# A minibinder against a Streptomyces cupin, swap by swap

The starting design is a 91-residue minibinder that lays its second and third helices across the strands of its target, a cupin from Streptomyces. Its leading loop and first helix reach a neighboring patch.

Target sequence: MTISLDAGSLSSDELEDEKDLAPPTATPLAGPMRTRGRRIFSSDDGRIVSGTWECDPGESAWDFSDRGEVVHALSGRMTCAEKGGATTEVGPGTTSVFPIGRQGTWTIHETLRKVFVIYR

Starting binder: GAAPPPPPDDAEADFADAAAPPGRRRRSRRERARDLQNLLRLLQFFAAQVQRELERAKKAGDKAEEEAYAAALELLEATIELAQEELRALQ

Predicted structure:
């Protein structure tokens, strides 16, 4: 059964705050990768943060040693390769979990917009 | 208690609002509530997906994945509860 998920404003809002993708969590592997985002929710102790995020095409190394992440893609496409060989295709409607302690590569093929939940 | 030191810059979390650009219109109470409502719907969907993956990991005997998905589910349930509380405060 296919469930149509209405993300409302989260799918279409302009994300005006921009910066280049940079360490410590993510390192571009072949030139600059532009990102945009908006924080929607943060717990009082700062351990949980959720919002929307976009990143333009490119390959980047991701290190989740300090925090994990749940990702739900709204548009775009990427391939996620875990260190050690497993790969996952991520596109609209995909929910993916990146537990604390994992490392891998995100190869973004089309500008990816997602909702994320980061936890420490 | 004492406030913890600020975290290091995060590629995804450090957008926003703490240093809101000059001239940026602040989101209204209604806009914030709408965004939280949309987020909550997505979080409930995330939890359902993670729960299915947890069941698959259990059947496969994959203990590392089982632990990872169980932790993510607990996180999502906590996040839903906290976001619901914030939404009620905005109404």
């Amino acid at each position: 059964m296919t469930i149509s998920l209405d993300a409302g404003s989260l799918s279409s809002d302009e994300l005006e705050d921009e910066k280049d993708l940079a360490p410590p969590t993510a390192t571009p592997l072949a030139g600059p990768m532009r990102t945009r985002g908006r924080r929607i929710f943060s717990s009082d102790d700062g351990r949980i943060v959720s919002g929307t995020w976009e990143c333009d095409p490119g390959e980047s190394a991701w290190d989740f040693s300090d925090r994990g992440e749940v990702v739900h893609a709204l548009s775009g496409r990427m391939t996620c390769a875990e260190k050690g060989g497993a790969t996952t295709e991520v596109g609209p409607g995909t929910t993916s979990v990146f537990p604390i302690g994992r490392q891998g590569t995100w190869t973004i093929h089309e500008t990816l917009r997602k909702v994320f939940v980061i936890y420490r | 208690g004492a406030a913890p030191p600020p975290p290091p810059d995060d590629a995804e979390a450090d957008f926003a609002d703490a240093a809101a650009p000059p001239g940026r219109r602040r989101r209204s109470r209604r806009e914030r509530a709408r965004d939280l409502q949309n987020l909550l719907r997505l979080l409930q969907f995330f939890a359902a997906q993670v729960q299915r993956e947890l069941e698959r990991a259990k059947k496969a005997g994959d203990k590392a994945e089982e632990e990872a998905y169980a932790a993510a589910l607990e996180l999502l349930e906590a996040t839903i509860e906290l976001a619901q509380e914030e939404l009620r405060a905005l109404q």

All structures and outcomes here are computed predictions, untested by experiment. Each variant is made from, and compared with, the best design so far.

## The two helices

What happens with asparagine 38 to valine and alanine 83 to phenylalanine? Predicted affinity falls sharply. Valine keeps contact with target Leu10 but cannot make asparagine's hydrogen bond to target Ser9. The new phenylalanine meets target Phe41, as alanine did, while binder Leu75 loses some packing. Either swap could be responsible.

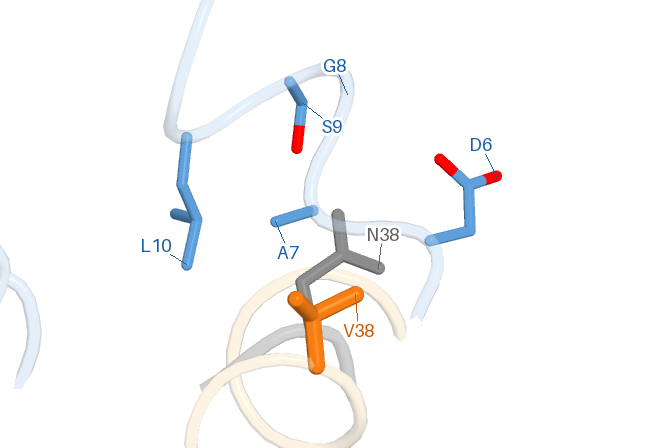
Asparagine 38 to valine near target Ser9 and Leu10, with the old side chain gray, the new one orange and target residues blue. Each close-up shows one of several predicted models, with close polar atoms joined by dashes; the description keeps to bonds found in a majority of the models.

How about arginine 27 to alanine with threonine 79 to aspartate? Predicted affinity falls steeply, and the binder has no reliable placement. The loop swap removes a positive charge near target Arg38, but the third-helix swap puts a negative one where threonine rested against target Phe41 and Ile48. Burying that charge is a plausible cost.

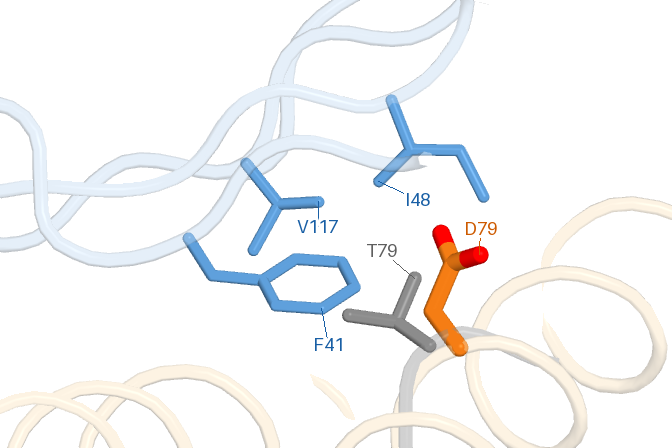
Threonine 79 to aspartate, overlaid on the earlier pose beside target Phe41, Ile48 and Val117.

And threonine 79 to alanine, alone? Predicted affinity falls. Alanine only grazes target Phe41 and Ile48, and binder Leu75 loses target Val117. This hydrophobic patch seems to need more than a methyl group to fill it.

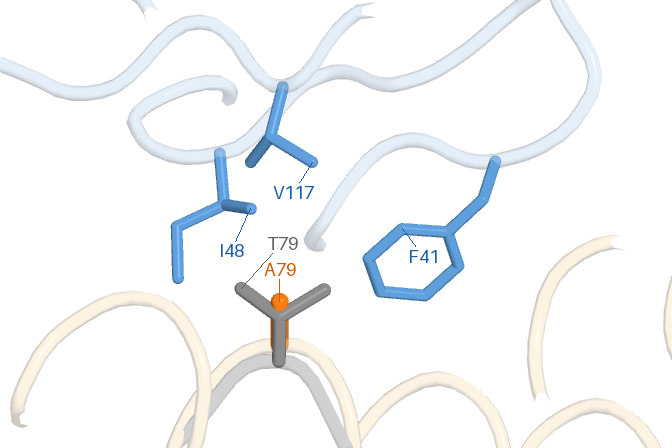
Threonine 79 to alanine beside target Phe41, Ile48 and Val117.

## The first helix and the central strands

What comes of phenylalanine 15 to tryptophan plus valine 50 to phenylalanine? There is a large fall in predicted affinity, and the pose becomes uncertain. Binder Phe15, in the first helix, lay among target Lys19, Gly37 and Trp53, while Val50, in the second, had no consistent target contact. Either larger side chain might crowd its surroundings.

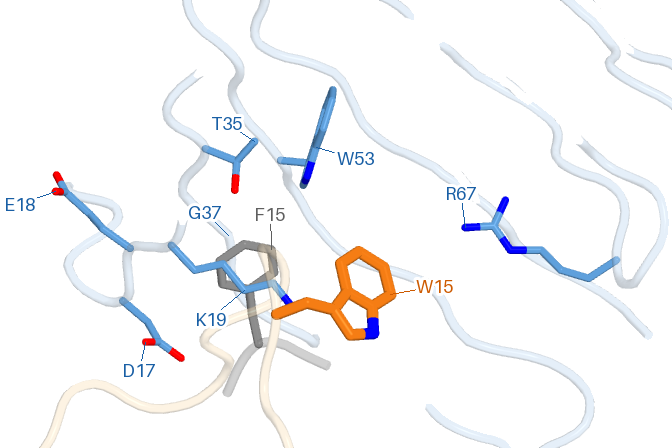
Phenylalanine 15 to tryptophan, overlaid on the earlier pose near target Lys19, Gly37 and Trp53.

What does leucine 39 to arginine do? Predicted affinity falls a long way, leaving no dependable pose. This second-helix leucine sat against target Ile40 and Ser50, where a long, charged side chain probably finds too little room or water.

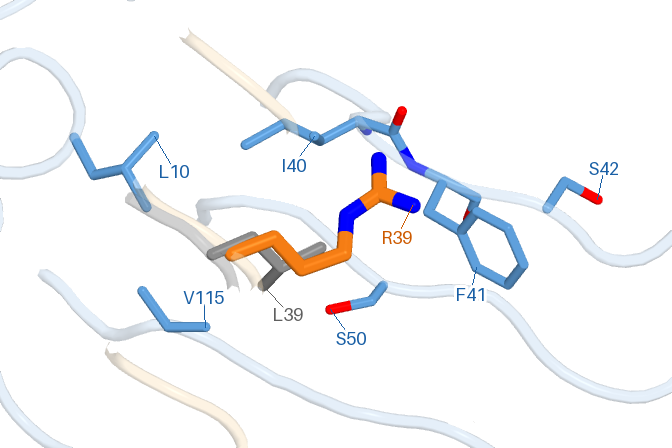
Leucine 39 to arginine, overlaid on the earlier pose near target Ile40 and Ser50.

How do phenylalanine 46 to lysine and alanine 68 to aspartate fare? Predicted affinity falls heavily, and the binder's position is unresolved. Binder Phe46 covered target Val70, His72, Thr95 and Val115, whereas Ala68 merely brushed target Pro99. Trading a well-packed ring for a charge looks the likelier cause, though neither swap is tried alone.

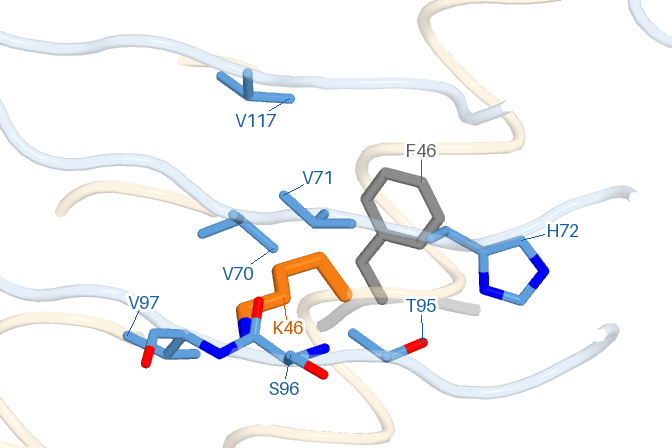
Phenylalanine 46 to lysine, overlaid on the earlier pose near target Val70, His72 and Thr95.

What about phenylalanine 15 to methionine with leucine 75 to phenylalanine? The pair makes predicted affinity fall. Methionine keeps target Trp53 but shifts toward Arg39 and Phe116, and the binder's leading loop loses backbone hydrogen bonds. On the third helix, the new ring retains target Ile48 and Tyr119 but misses Val117, so both sites may contribute.

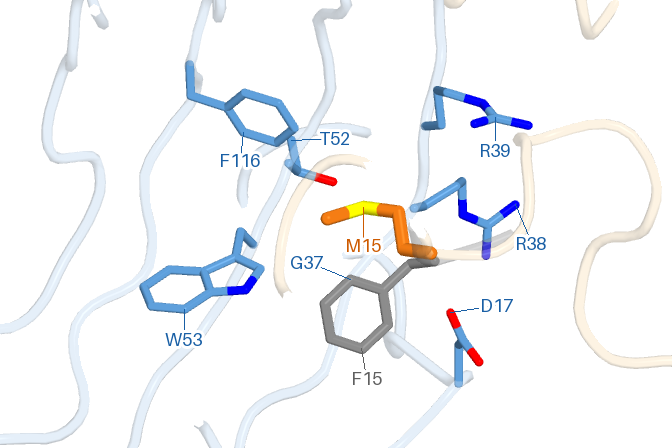
Phenylalanine 15 to methionine among target Arg39, Trp53 and Phe116.

Where do alanine 11 to serine and phenylalanine 15 to leucine lead? Predicted affinity falls here too. In the loop, serine touches target Lys19 and Leu21 but lacks alanine's backbone hydrogen bond to Trp53. Leucine keeps target Trp53 and adds a backbone hydrogen bond to Arg39. The new contacts apparently do not repay the rearrangement.

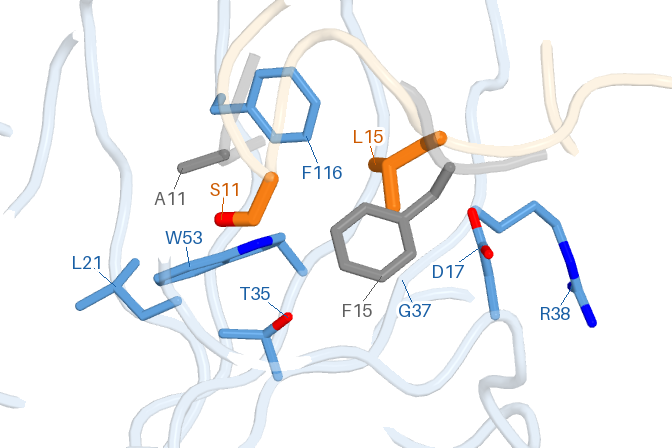
Phenylalanine 15 to leucine and alanine 11 to serine near target Leu21, Trp53 and Phe116.

## Along the second helix

What follows from leucine 39 to isoleucine? Predicted affinity falls sharply. Isoleucine still meets target Ile40 but no longer Ser50. It is just as hydrophobic as leucine but branches nearer the backbone, so, taken with the arginine result, shape seems to matter here.

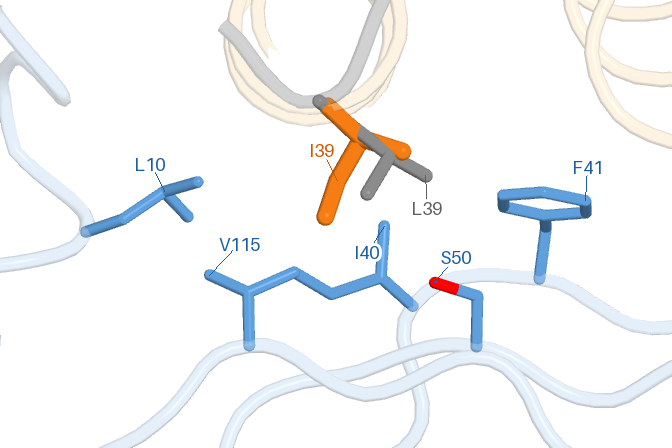
Leucine 39 to isoleucine beside target Ile40 and Ser50.

And glutamine 49 to leucine? The fall in predicted affinity is large, with no trustworthy pose. Glutamine only skimmed target Gly93 and Thr95, so its contacts do not explain the result.

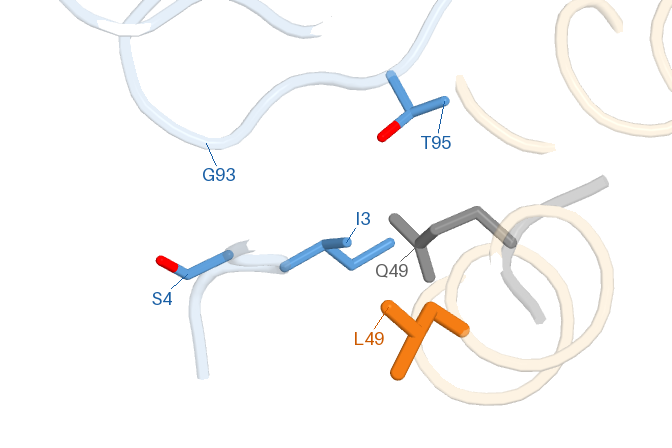
Glutamine 49 to leucine near target Gly93 and Thr95.

## The leading loop and the third helix

What happens with alanine 11 to glycine and alanine 71 to glutamate? Predicted affinity rises, and both swaps are carried forward. Glycine gives up the backbone hydrogen bond to target Trp53 and only grazes Lys19, while binder position 71 has no lasting target contact before or after. A more flexible loop or a more polar helix surface might help, but the contacts do not explain the gain.

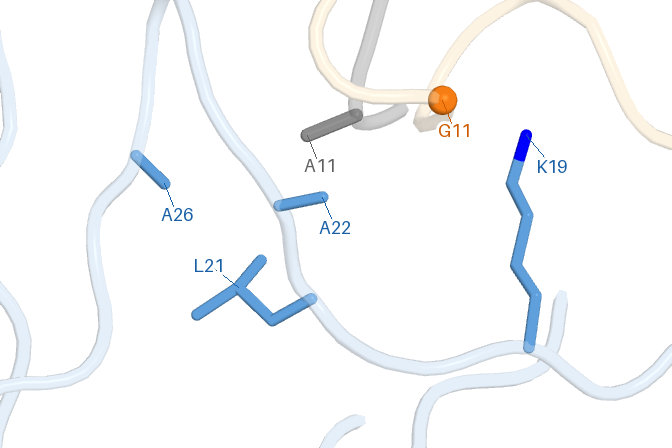
Alanine 11 to glycine near target Lys19 and Leu21.

How does threonine 79 to alanine fare in this new background? Predicted affinity falls, this time steeply. Alanine again scarcely reaches target Phe41 and Ile48, strengthening the inference that threonine's bulk is useful.

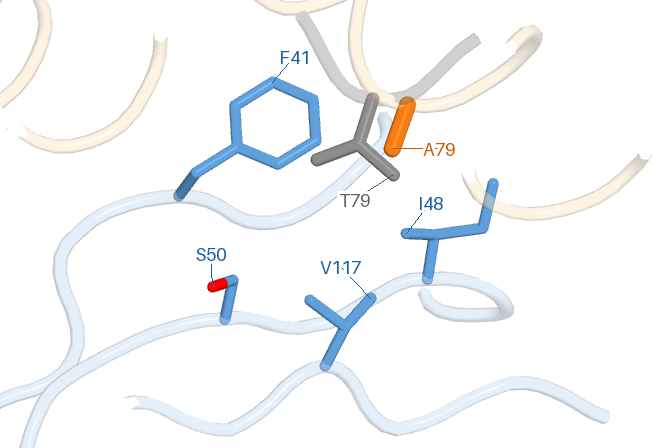
Threonine 79 to alanine near target Phe41, Ile48 and Ser50.

What about glutamate 12 to proline with leucine 82 to isoleucine? Predicted affinity falls far. Binder Glu12 formed salt bridges with target Arg67 and Lys114 and lay against Trp53, while uncharged proline holds no stable contact. Isoleucine keeps leucine's contact with target Phe41, which points to the loop swap without proving it responsible.

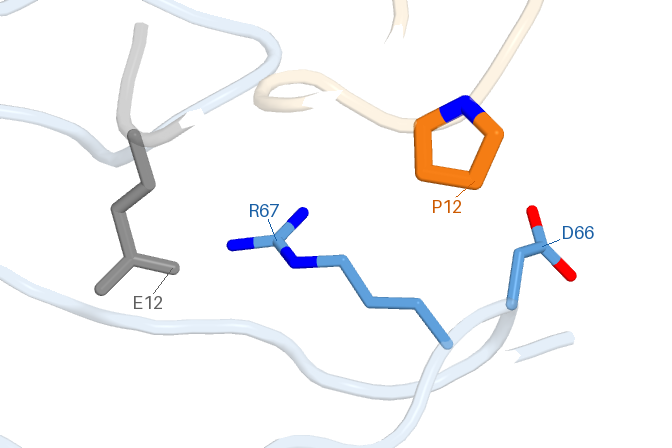
Glutamate 12 to proline near target Asp66 and Arg67, with the old binder overlaid on the new pose.

## The edges of the helical face

What does aspartate 35 to histidine do? It brings a large fall in predicted affinity and no reliable pose. This second-helix aspartate only brushed target Ile40, which explains little, though the lost charge or added bulk could matter.

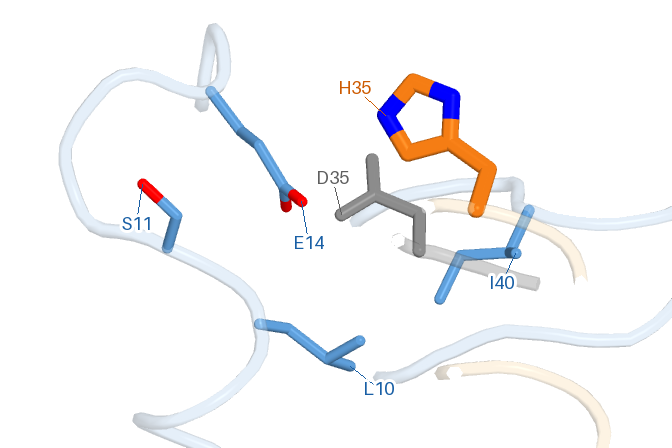
Aspartate 35 to histidine, overlaid on the earlier pose near target Glu14 and Ile40.

And phenylalanine 45 to alanine together with leucine 82 to asparagine? Predicted affinity falls heavily, and the placement is uncertain. Binder Phe45 lay against target Ile3, Leu5 and His72, and binder Leu82 against target Phe41. Shrinking one and making the other polar probably strips hydrophobic packing from both helices.

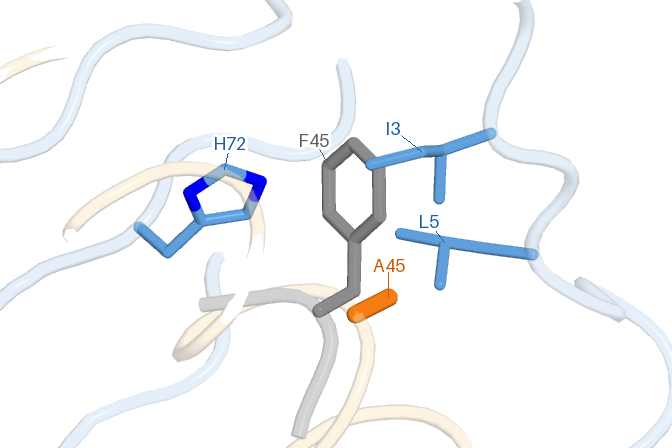
Phenylalanine 45 to alanine beside target Ile3, Leu5 and His72.

## The first helix and its loop

What comes of phenylalanine 15 to serine? Predicted affinity rises, making this the best design so far. The ring's contacts, including target Lys19 and Trp53, vanish, and serine finds no regular partner. The pose shifts, and binder Arg34 gains a salt bridge to target Glu14. A small polar residue may permit a seating that tryptophan, methionine and leucine do not, although each of those came with a second swap.

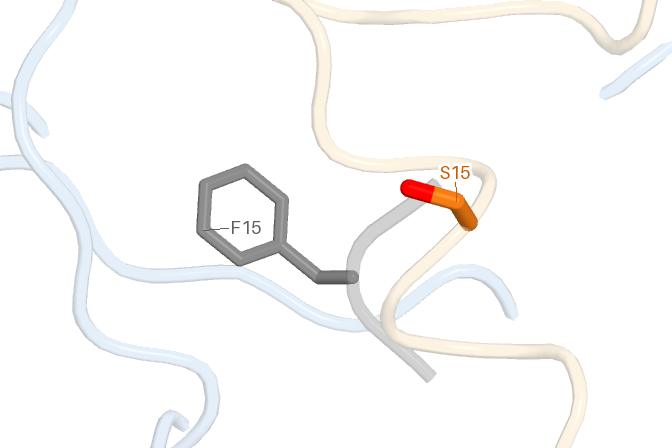
Phenylalanine 15 to serine, with the old binder overlaid on the new pose and no target residue near enough to draw.

How about aspartate 10 to tryptophan? Predicted affinity falls. The loop aspartate lightly touched target Arg39, Phe116 and Ile118, whereas tryptophan settles against target Trp53. The pose shifts again, and binder Arg34 loses its salt bridge, perhaps costing more than the ring adds.

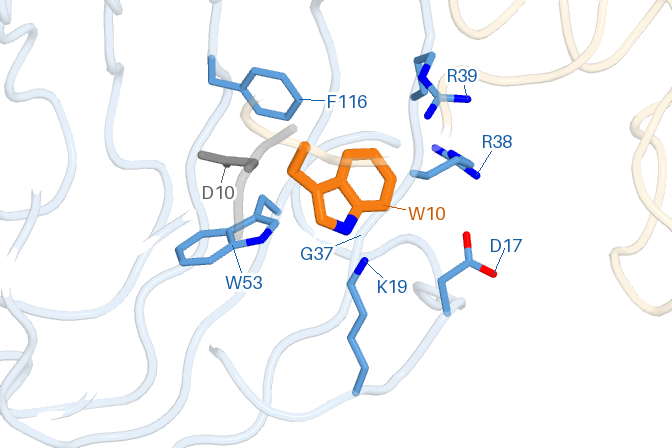
Aspartate 10 to tryptophan near target Arg39, Trp53 and Phe116.

## The whole interface

The best design overall carries alanine 11 to glycine, phenylalanine 15 to serine and alanine 71 to glutamate. Its predicted affinity is far above the start's, and its interface is modelled with confidence.

Final binder: GAAPPPPPDDGEADSADAAAPPGRRRRSRRERARDLQNLLRLLQFFAAQVQRELERAKKAGDKAEEEAYAEALELLEATIELAQEELRALQ

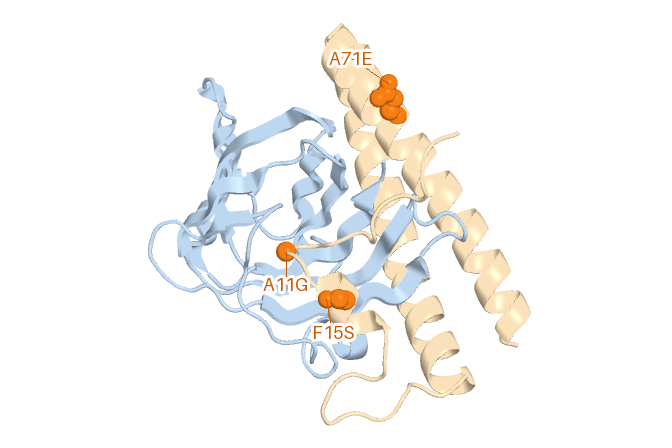
The final complex, with the target pale blue, the binder pale orange and side chains that differ from the start as orange spheres.

The predictions favor a closely fitted, largely hydrophobic face on two helices. On the binder's second helix, that means leucine at 39 against target Ile40 and Ser50, leucine at 42 against target Leu5 and Val115, and aromatic rings at 45 and 46 around target His72. On the third, Leu75, Thr79 and Leu82 cover the patch formed by target Phe41, Ile48 and Val117.

Polar residues line the rim: binder Asn38 hydrogen-bonds to target Ser9, binder Gln49 meets target His72, and binder Arg34 and Asp35 pair with target Glu14 and Arg38, respectively.

Near the binder's N-terminus, the predictions favor a small polar residue at 15, possibly glycine at 11, and aspartate over tryptophan at 10, even at the expense of contacts. They argue against putting charges into the hydrophobic face, shrinking its side chains or altering the branching at 39.